The target is putative comE operon protein 1 from Oceanococcus atlanticus, and the binder is an antibody Fv.

Target sequence: MLLAVLIHTWVWAAPVNINTASRERLDEELSGIGSVLADRIVRYREAHGPFRSPDEIQNVPYIGVKTFEKNRQRIQVQD

Starting design: VH: EVQLVESGGGLVKPGGSLKLSCAASGFTFSSHYMSWVRQTPEKRLEWVAMINPVTGFPYYPDSVKGRFTISRDNAKNTLYLQMSSLRSEDTAMYYCARNTEDGALDYWGQGTLVTVSS VL: DIQMTQSPASQSASLGESVTITCLASQTILYVLAWYQQKPGKSPQLLIYAASNLADGVPSRFSGSGSGTKFSFKISSLQAEDFVSYYCQQNLHGIITFGGGTKLEIK

Predicted starting complex, target first:
Amino acid sequence: MLLAVLIHTWVWAAPVNINTASRERLDEELSGIGSVLADRIVRYREAHGPFRSPDEIQNVPYIGVKTFEKNRQRIQVQD
Amino acid sequence: EVQLVESGGGLVKPGGSLKLSCAASGFTFSSHYMSWVRQTPEKRLEWVAMINPVTGFPYYPDSVKGRFTISRDNAKNTLYLQMSSLRSEDTAMYYCARNTEDGALDYWGQGTLVTVSS
Amino acid sequence: DIQMTQSPASQSASLGESVTITCLASQTILYVLAWYQQKPGKSPQLLIYAASNLADGVPSRFSGSGSGTKFSFKISSLQAEDFVSYYCQQNLHGIITFGGGTKLEIK
């Protein structure tokens, strides 16, 4: 019981690596990121190289401060 | 009322340089993506640059990448386009435009004419 | 780059008729498409954004539809001021491209 609760809590809080996550996972996992913005994330990293910091996601067209802040604790650029 | 006023166009020889300015008023300039769009003598519309309002990150098509530089001065409510290595196909009316979150251009200036001719 | 093929390049019509202009994208642009009107000697003006939404102050006789690769723009009950040029535009991922334009002429 206690171990299962800790595992479930950890899984629910798991970060998303925006350099490696698929378009589908970005869409599903990040709040306020739908199919258009998820596609823009993937195309940005293909065109400009990997994100160097989580806040660089704001260079993706129309991912702004509110969307970044909603996802700040989940976004990572390295595992 | 939203106003965008371009200036700095003129006649320039191939290989030359020119810097365009766009004075913005009537809105919070620092919160908007801004673009430069040109219209050729054949009436084709071609986007040439866009700039992020917060980070200043620029976006360009391949046709001008490396030759054009978009920049902004949020304190002066001014957008710039530095053009270099100009070619005859860069001859156009250059418009400053405001981007929306939906990827459209909701306000355009009157344009400034750039003519590249030998 | 995403190419936008706009058709027809020109079209004649009479007052009160309806016309439809199309844009085809070379790859999916989801719904990220806008339509512009340009009167002679003036800069373009936004009519439709996100494929189907009217911009502020645009009359309801203008409409847009479509998603993916095929988009339509319709003017119902043509008025004299509508006989000008129209352009589509996509902006899926920060690289903007326009259709070649359609000139609408009065018959």
């Amino acid at each position: 019981m206690l171990l299962a609760v800790l595992i479930h809590t950890w899984v629910w809080a798991a970060p998303v690596n925006i350099n490696t996550a698929s378009r589908e996972r970005l869409d599903e996992e990040l709040s306020g990121i739908g199919s258009v913005l998820a596609d823009r994330i993937v195309r940005y990293r293909e065109a400009h190289g990997p994100f160097r910091s989580p806040d660089e996601i704001q260079n993706v067209p129309y991912i702004g401060v509110k969307t970044f802040e909603k996802n700040r604790q989940r976004i990572q650029v390295q595992d | 009322e939203v106003q965008l006023v371009e200036s700095g166009g003129g006649l320039v020889k191939p290989g030359g340089s020119l810097k365009l300015s766009c004075a913005a008023s009537g809105f919070t300039f620092s919160s908007h993506y801004m673009s430069w769009v040109r219209q050729t003598p054949e009436k084709r519309l071609e986007w040439v640059a866009m700039i992020n309002p917060v980070t200043g990150f620029p976006y360009y098509p391949d046709s001008v990448k490396g030759r054009f530089t978009i920049s902004r001065d949020n304190a002066k409510n001014t957008l710039y386009l530095q053009m270099s290595s100009l070619r005859s196909e860069d001859t156009a009316m250059y418009y400053c435009a405001r981007n929306t979150e939906d990827g459209a251009l909701d306000y355009w200036g009157q344009g400034t004419l750039v003519t590249v001719s030998s | 780059d995403i190419q936008m093929t706009q058709s027809p390049a020109s079209q004649s019509a009479s007052l009160g008729e309806s016309v439809t202009i199309t844009c085809l994208a070379s790859q999916t642009i989801l719904y990220v498409l806008a339509w512009y009107q340009q009167k002679p000697g003036k800069s373009p003006q936004l009519l439709i954004y996100a494929a189907s939404n009217l911009a502020d102050g645009v009359p309801s006789r203008f409409s847009g539809s479509g998603s993916g690769t095929k988009f339509s723009f319709k003017i119902s009950s043509l008025q004299a001021e509508d006989f000008v040029s129209y352009y589509c535009q996509q902006n899926l991922h920060g690289i903007i491209t326009f259709g070649g334009g359609t000139k609408l002429e009065i018959k």

The site spans helical residues from Ser35 to His48 and a stretch from Gln58 to Val65, which includes the loop bearing Pro61 and Tyr62. Binder residues are marked VH or VL and numbered sequentially along each chain; unmarked residues are the target's. All structures and outcomes here are computed predictions, not measurements.

Q: Round 1 makes VH F57L + VL L92S in the starting design. VH Phe57 rests against Tyr44, His48 and Asn59, and the VL Leu92 backbone hydrogen-bonds to Arg40. Should I expect a boost in binding?

A: No, expect a steep decline. No reliable pose emerges, so neither change can be singled out.

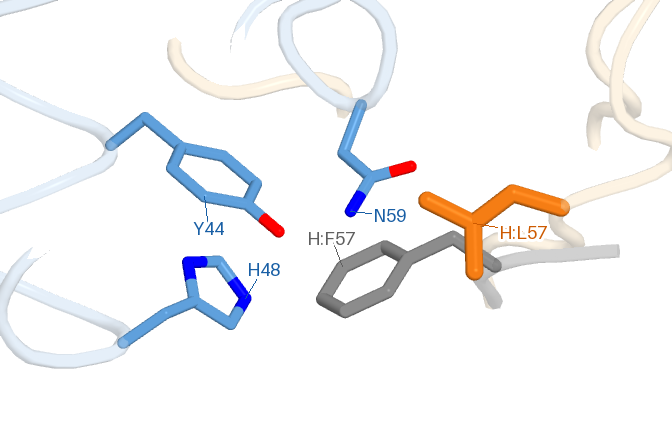
VH F57L beside Tyr44, His48 and Asn59, with the old side chain gray, the new one orange and target residues blue. These views use one predicted model apiece and draw its polar contacts as dashes; only those that persist from model to model count as bonds in the text.

Q: Round 2 tries VH N52S+F57L. VH Asn52 hydrogen-bonds to the Gln58 backbone, and VH Phe57 covers Tyr44, His48 and Asn59. Would this variant be expected to bind less well than the running best?

A: Yes, weaker binding is predicted. The pose is uncertain, though both smaller side chains may fall short of the old partners.

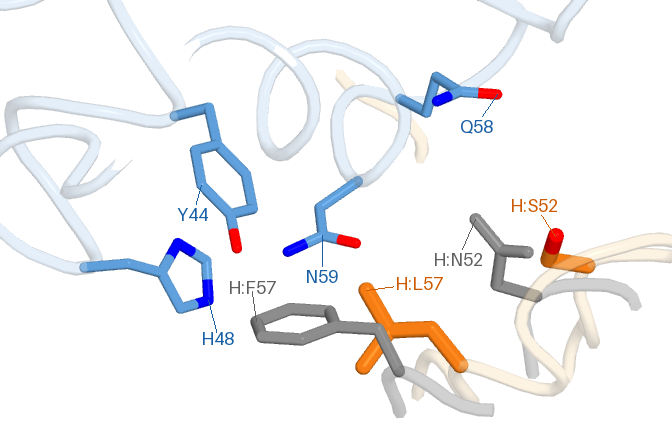
VH N52S+F57L with Tyr44, His48, Gln58 and Asn59.

Q: Round 3 combines VH Y33H+Y59E+N99Y + VL G94K. VH Tyr33 and VH Tyr59 meet Pro61 and hydrogen-bond to the backbones of Tyr62 and Asn59, respectively. VH Asn99 grazes Tyr62, and VL Gly94 grazes Pro61. Tell me whether predicted affinity rises or falls.

A: It is predicted to fall. Without a dependable pose, the contacts cannot say why.

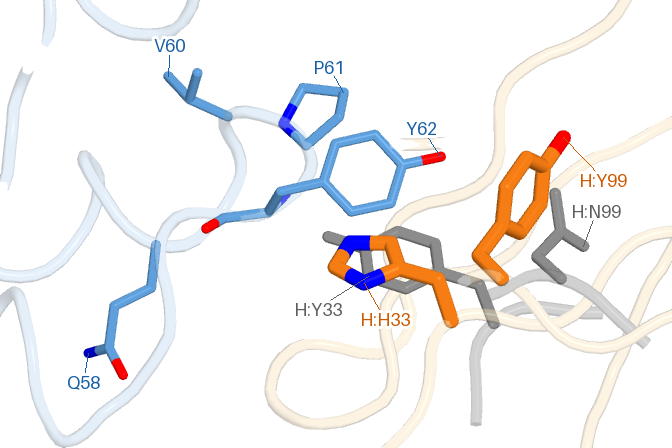
VH Y33H+N99Y near Gln58, Val60, Pro61 and Tyr62.

Q: Round 4 pairs VH N99D + VL L92M. VH Asn99 only brushes Tyr62, and VL Leu92 holds Arg40 through its backbone. Is this variant expected to gain or lose affinity?

A: It is predicted to gain, and becomes the running best. VL Met92 keeps the backbone bond and adds packing against Val36 and Asp39, while VH Asp99 still only brushes Tyr62. Methionine's flexible reach is a plausible cause, but the changes are not separated.

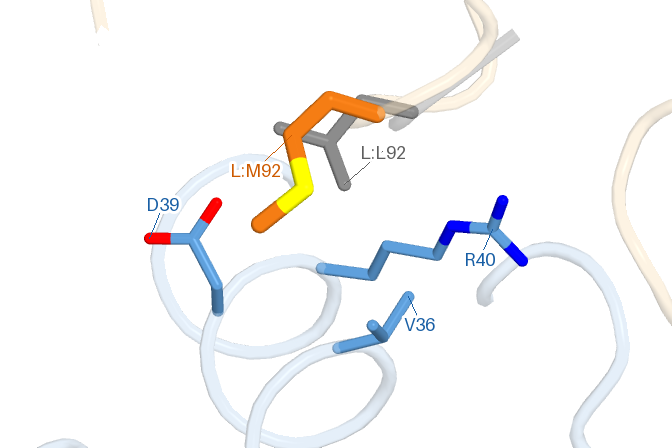
VL L92M with Val36, Asp39 and Arg40.

Q: Round 5 makes VL G94M, where the glycine lightly touches Arg40 and Pro61. Does it hurt modelled binding?

A: No, predicted binding is essentially unchanged, and the change is not kept. VL Met94 lies against Arg43, Tyr44 and Pro61, yet the added contact brings no clear benefit.

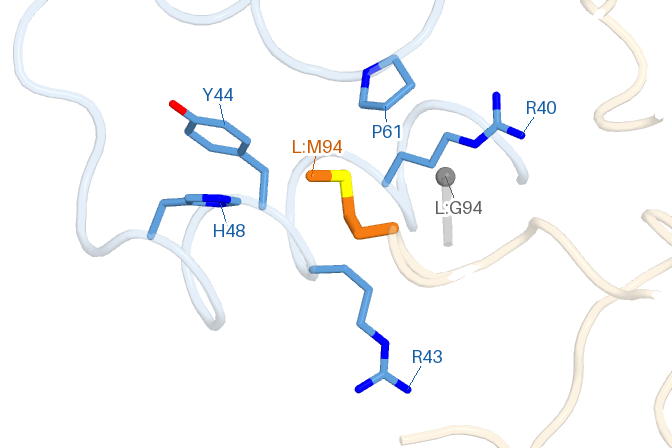
VL G94M among Arg40, Arg43, Tyr44, His48 and Pro61.

Q: Round 6 makes VH E101N, where the glutamate leans on Tyr62. Should I expect it to boost binding?

A: Yes, a large boost is predicted, and the change is carried forward. VH Asn101 hardly meets Tyr62, but VH Asp99 now hydrogen-bonds to that tyrosine in place of the VH Thr100 backbone. VH Met50 shifts from Pro61 to Tyr62, and VH Thr55 settles against Asn59. Removing a long, charged neighbor may let the loop hold Tyr62 more favorably.

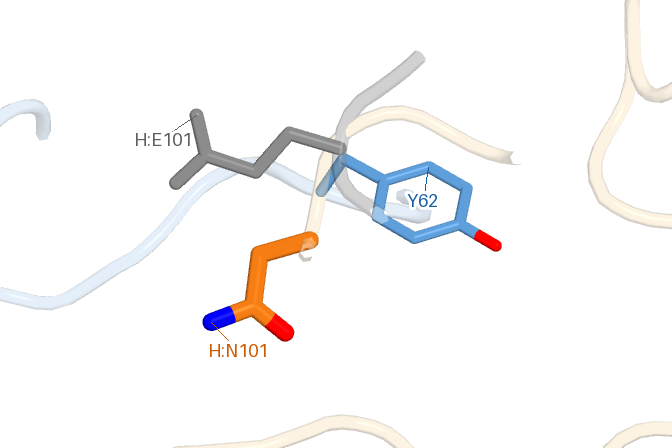
VH E101N beside Tyr62.

Q: Round 7 tries VH G103Y, at a glycine that skims Tyr62. Would this variant be expected to bind less well than the running best?

A: Yes, much weaker binding is predicted. VH Tyr103 reaches Val36, Arg40 and Tyr62. VL Asn91 gains a hydrogen bond to Arg40 but loses its packing with Tyr62, and VL Leu30 leaves Val36. The bulky ring probably disturbs an existing fit.

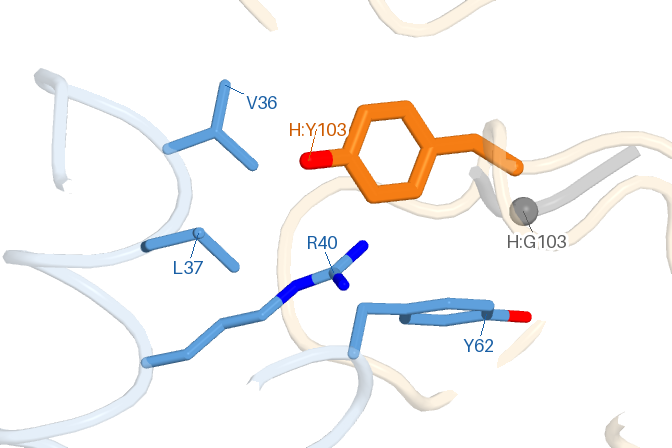
VH G103Y with Val36, Leu37, Arg40 and Tyr62.

Q: Round 8 combines VH P58K+L105F + VL L30V+G94M. Neither VH residue has a lasting target contact, VL Leu30 touches Ser35 and Val36, and VL Gly94 grazes Pro61. Tell me whether the variant gains or loses modelled affinity.

A: It gains predicted affinity, and all four changes join the running best. VL Val30 keeps Val36, VL Met94 nestles against Tyr44, His48 and Pro61, and the VH pair still makes no steady contact. Since VL G94M alone is neutral in round 5, the gain may depend on its companions or the altered background.

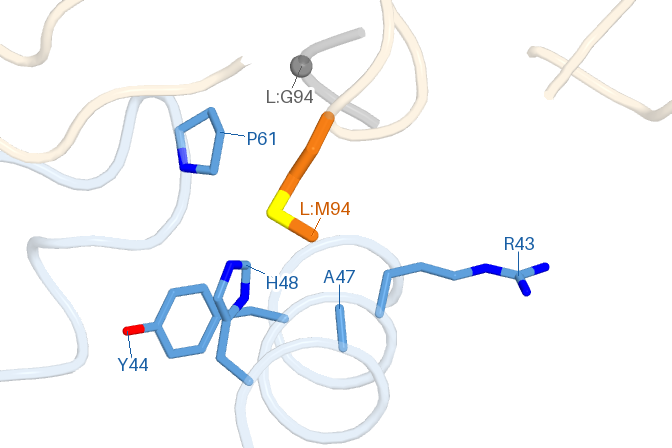
VL G94M near Arg43, Tyr44, Ala47, His48 and Pro61.

Q: Round 9 makes VH Y33V+F57S+D102E + VL Y31E. VH Tyr33 holds Pro61 and Tyr62, VH Phe57 covers Tyr44, His48 and Asn59, VH Asp102 skims Tyr62, and VL Tyr31 rests on Val36. Is a gain or a loss of affinity expected?

A: A large loss is predicted. VH Val33 retains only packing with Tyr62, VH Ser57 only hydrogen-bonds to Asn59, and VH Glu102 stays marginal. VL Glu31 disengages, and VL Met94 trades His48 for Arg40. Losing three aromatic rings probably strips away too much packing surface.

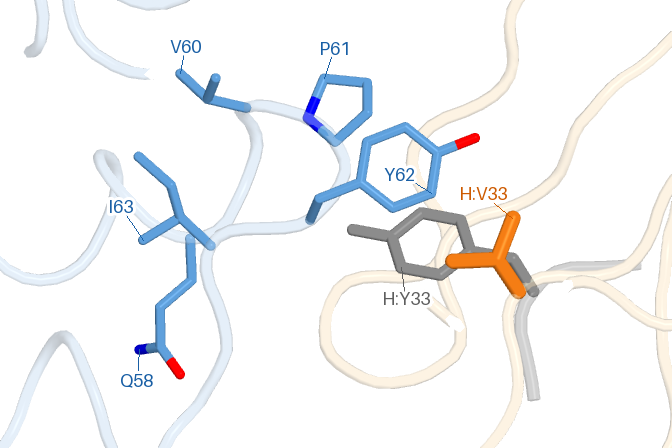
VH Y33V facing Gln58 and the Val60 to Ile63 loop.

Q: Round 10 tries VH N52Y+V54N+F57Q + VL M94I. VH Asn52 bonds to the Gln58 backbone, VH Val54 touches Gln58 and Val65, and VH Phe57 and VL Met94 share Tyr44 and His48. Does this hurt predicted binding?

A: Yes, it badly hurts modelled binding. VH Tyr52 finds Pro61 and the Asn59 and Val60 backbones, and VL gains contacts with Arg43. However, VH Asn54 and VH Gln57 scarcely reach the target, VL Ile94 misses His48, VH Tyr33 loses Pro61, and VH Thr55 loses its bond to Asn59. The new contacts apparently cannot repay these losses.

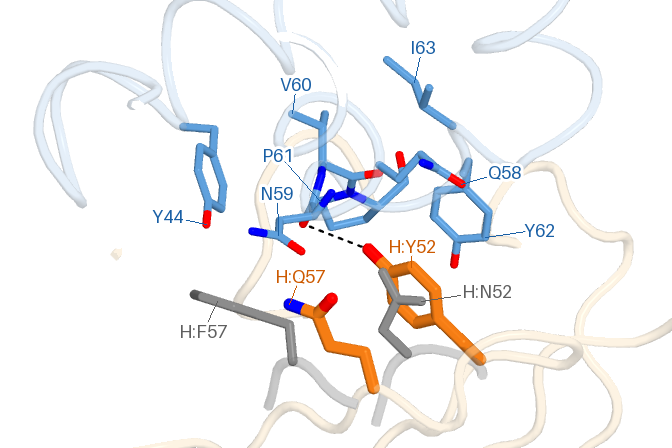
VH N52Y+F57Q with Tyr44 and the stretch from Gln58 to Ile63.

Q: Round 11 makes VH Y33E+D99N + VL M92L+M94G. Both VH residues pack against and hydrogen-bond to Tyr62. VL Met92 contacts Val36, Asp39 and Arg40, and VL Met94 contacts Tyr44, His48 and Pro61. Should I expect a boost?

A: No, expect a sharp decline, with no trustworthy pose. Three kept changes are undone while a charge replaces an aromatic ring, and either could contribute.

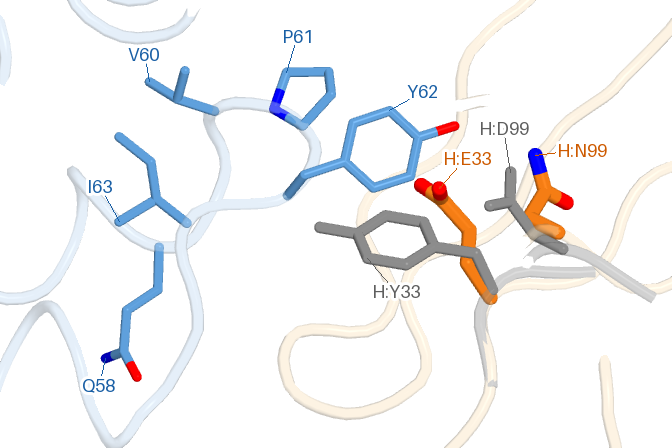
VH Y33E+D99N laid onto the earlier design's pose, near Pro61 and Tyr62.

Q: Round 12 combines VH Y59H+N101F+D102V + VL Y31V. VH Tyr59 engages Asn59 and Pro61, VH Asn101 and VH Asp102 brush Tyr62, and VL Tyr31 meets Val36. Would this variant be expected to bind less well than the running best?

A: Yes, far weaker binding is predicted. The binder cannot be placed with confidence, so the cause stays open.

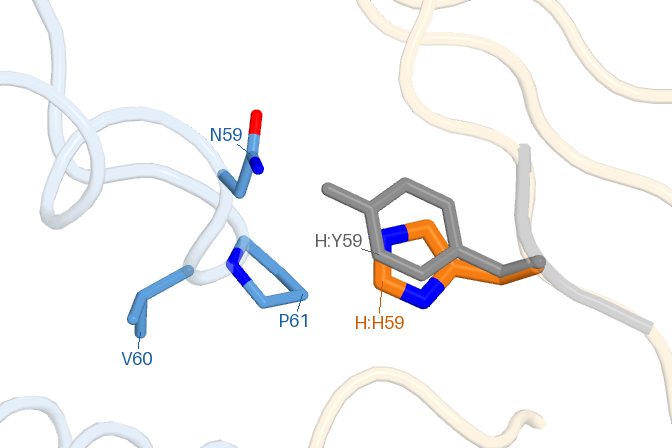
VH Y59H laid onto the earlier design's pose, beside Asn59, Val60 and Pro61.

Q: Round 13 pairs VH F57V+Y59T. VH Phe57 spans Tyr44, His48 and Asn59, while VH Tyr59 bonds to the Asn59 backbone and lies on Pro61. Tell me whether modelled affinity is gained or lost.

A: Predicted affinity drops heavily. VH Val57 touches only Asn59, and VH Thr59 has no stable contact. Short, branched side chains seem unable to bridge the gaps the rings fill.

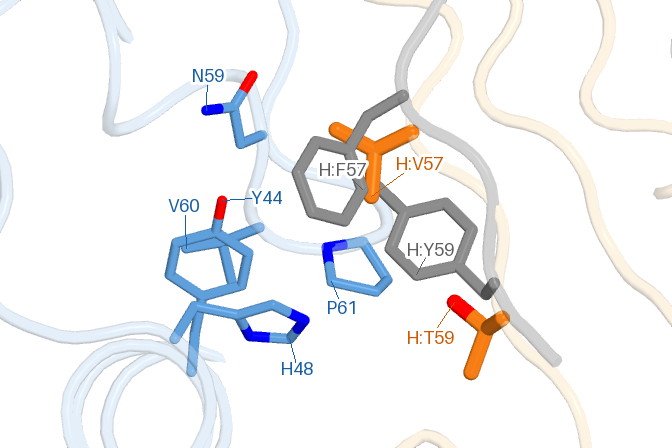
VH F57V+Y59T with Tyr44, His48, Asn59, Val60 and Pro61.

Q: Round 14 makes VH F57L alone, replacing the ring against Tyr44, His48 and Asn59. Assess whether it is predicted to gain or lose affinity.

A: It is expected to lose a great deal. VH Leu57 keeps only Asn59. This isolated change suggests that hydrophobicity is not enough, and that Tyr44 and His48 favor a broad aromatic partner.

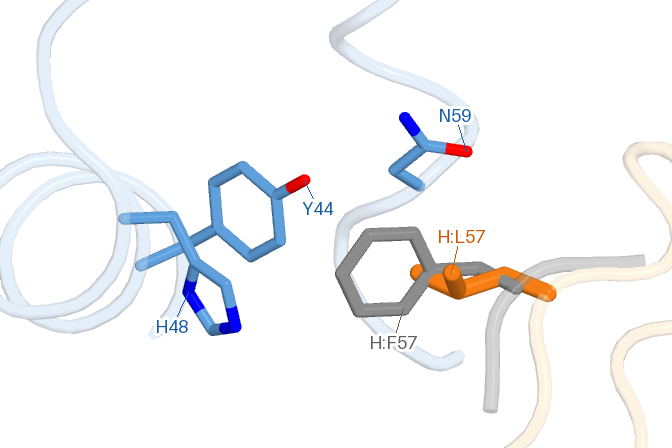
VH F57L next to Tyr44, His48 and Asn59.

Q: Round 15 makes VH Y59L, where the tyrosine meets Pro61 and the Asn59 backbone. Does it hurt modelled binding?

A: Yes, predicted binding suffers. VH Leu59 still lies on Pro61 but has no hydroxyl for the hydrogen bond, a likely reason. VL Asn91 also loses packing with Tyr62, and VL Met94 with His48.

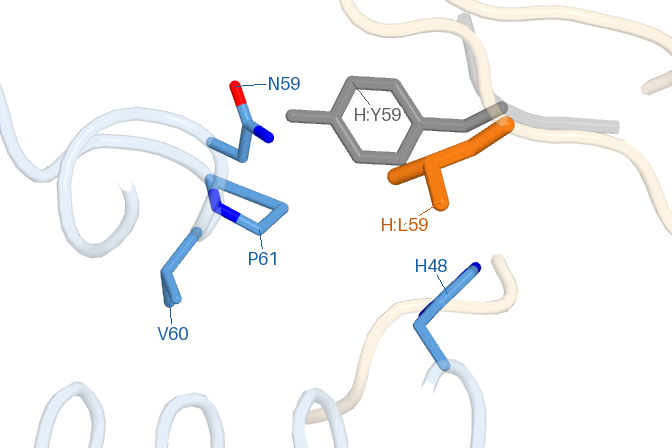
VH Y59L with His48, Asn59, Val60 and Pro61.

The overall best is the round 8 design, carrying VH P58K+N99D+E101N+L105F + VL L30V+L92M+G94M. It is predicted to bind far better than the start, with a confidently modelled interface.

Final design: VH: EVQLVESGGGLVKPGGSLKLSCAASGFTFSSHYMSWVRQTPEKRLEWVAMINPVTGFKYYPDSVKGRFTISRDNAKNTLYLQMSSLRSEDTAMYYCARDTNDGAFDYWGQGTLVTVSS VL: DIQMTQSPASQSASLGESVTITCLASQTIVYVLAWYQQKPGKSPQLLIYAASNLADGVPSRFSGSGSGTKFSFKISSLQAEDFVSYYCQQNMHMIITFGGGTKLEIK

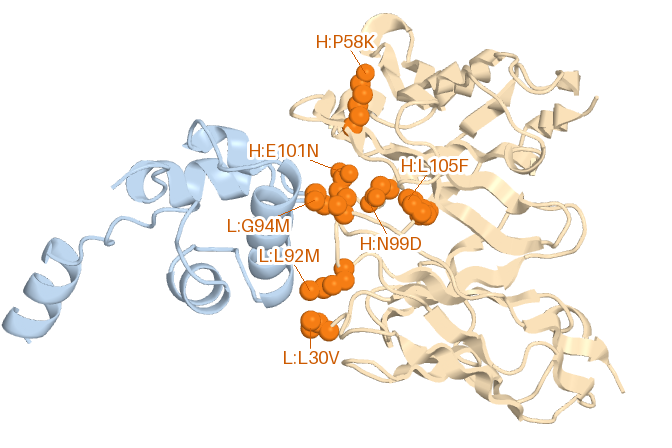
The final complex, with the target pale blue, the binder pale orange and side chains that differ from the start as orange spheres.

Against this target, the predictions favor phenylalanine at VH 57 for Tyr44 and His48, and tyrosine at VH 59 to combine Pro61 packing with a bond to the Asn59 backbone. VH Tyr33 similarly holds Pro61 and Tyr62, though it is never changed alone. Around Tyr62, they favor a hydrogen-bonding aspartate at VH 99, asparagine over glutamate at VH 101, and glycine over tyrosine at VH 103.

On the helical face, the favored design covers Val36 with VL Val30, VL Tyr31, VL Val32 and VL Met92. It offers backbone hydrogen bonds to Arg40, pairs VL His93 with Asp39 and Arg43, and accommodates methionine at VL 94. The predictions argue against shrinking the interface aromatics, crowding the loop beside Tyr62, or adding contacts at the expense of established ones.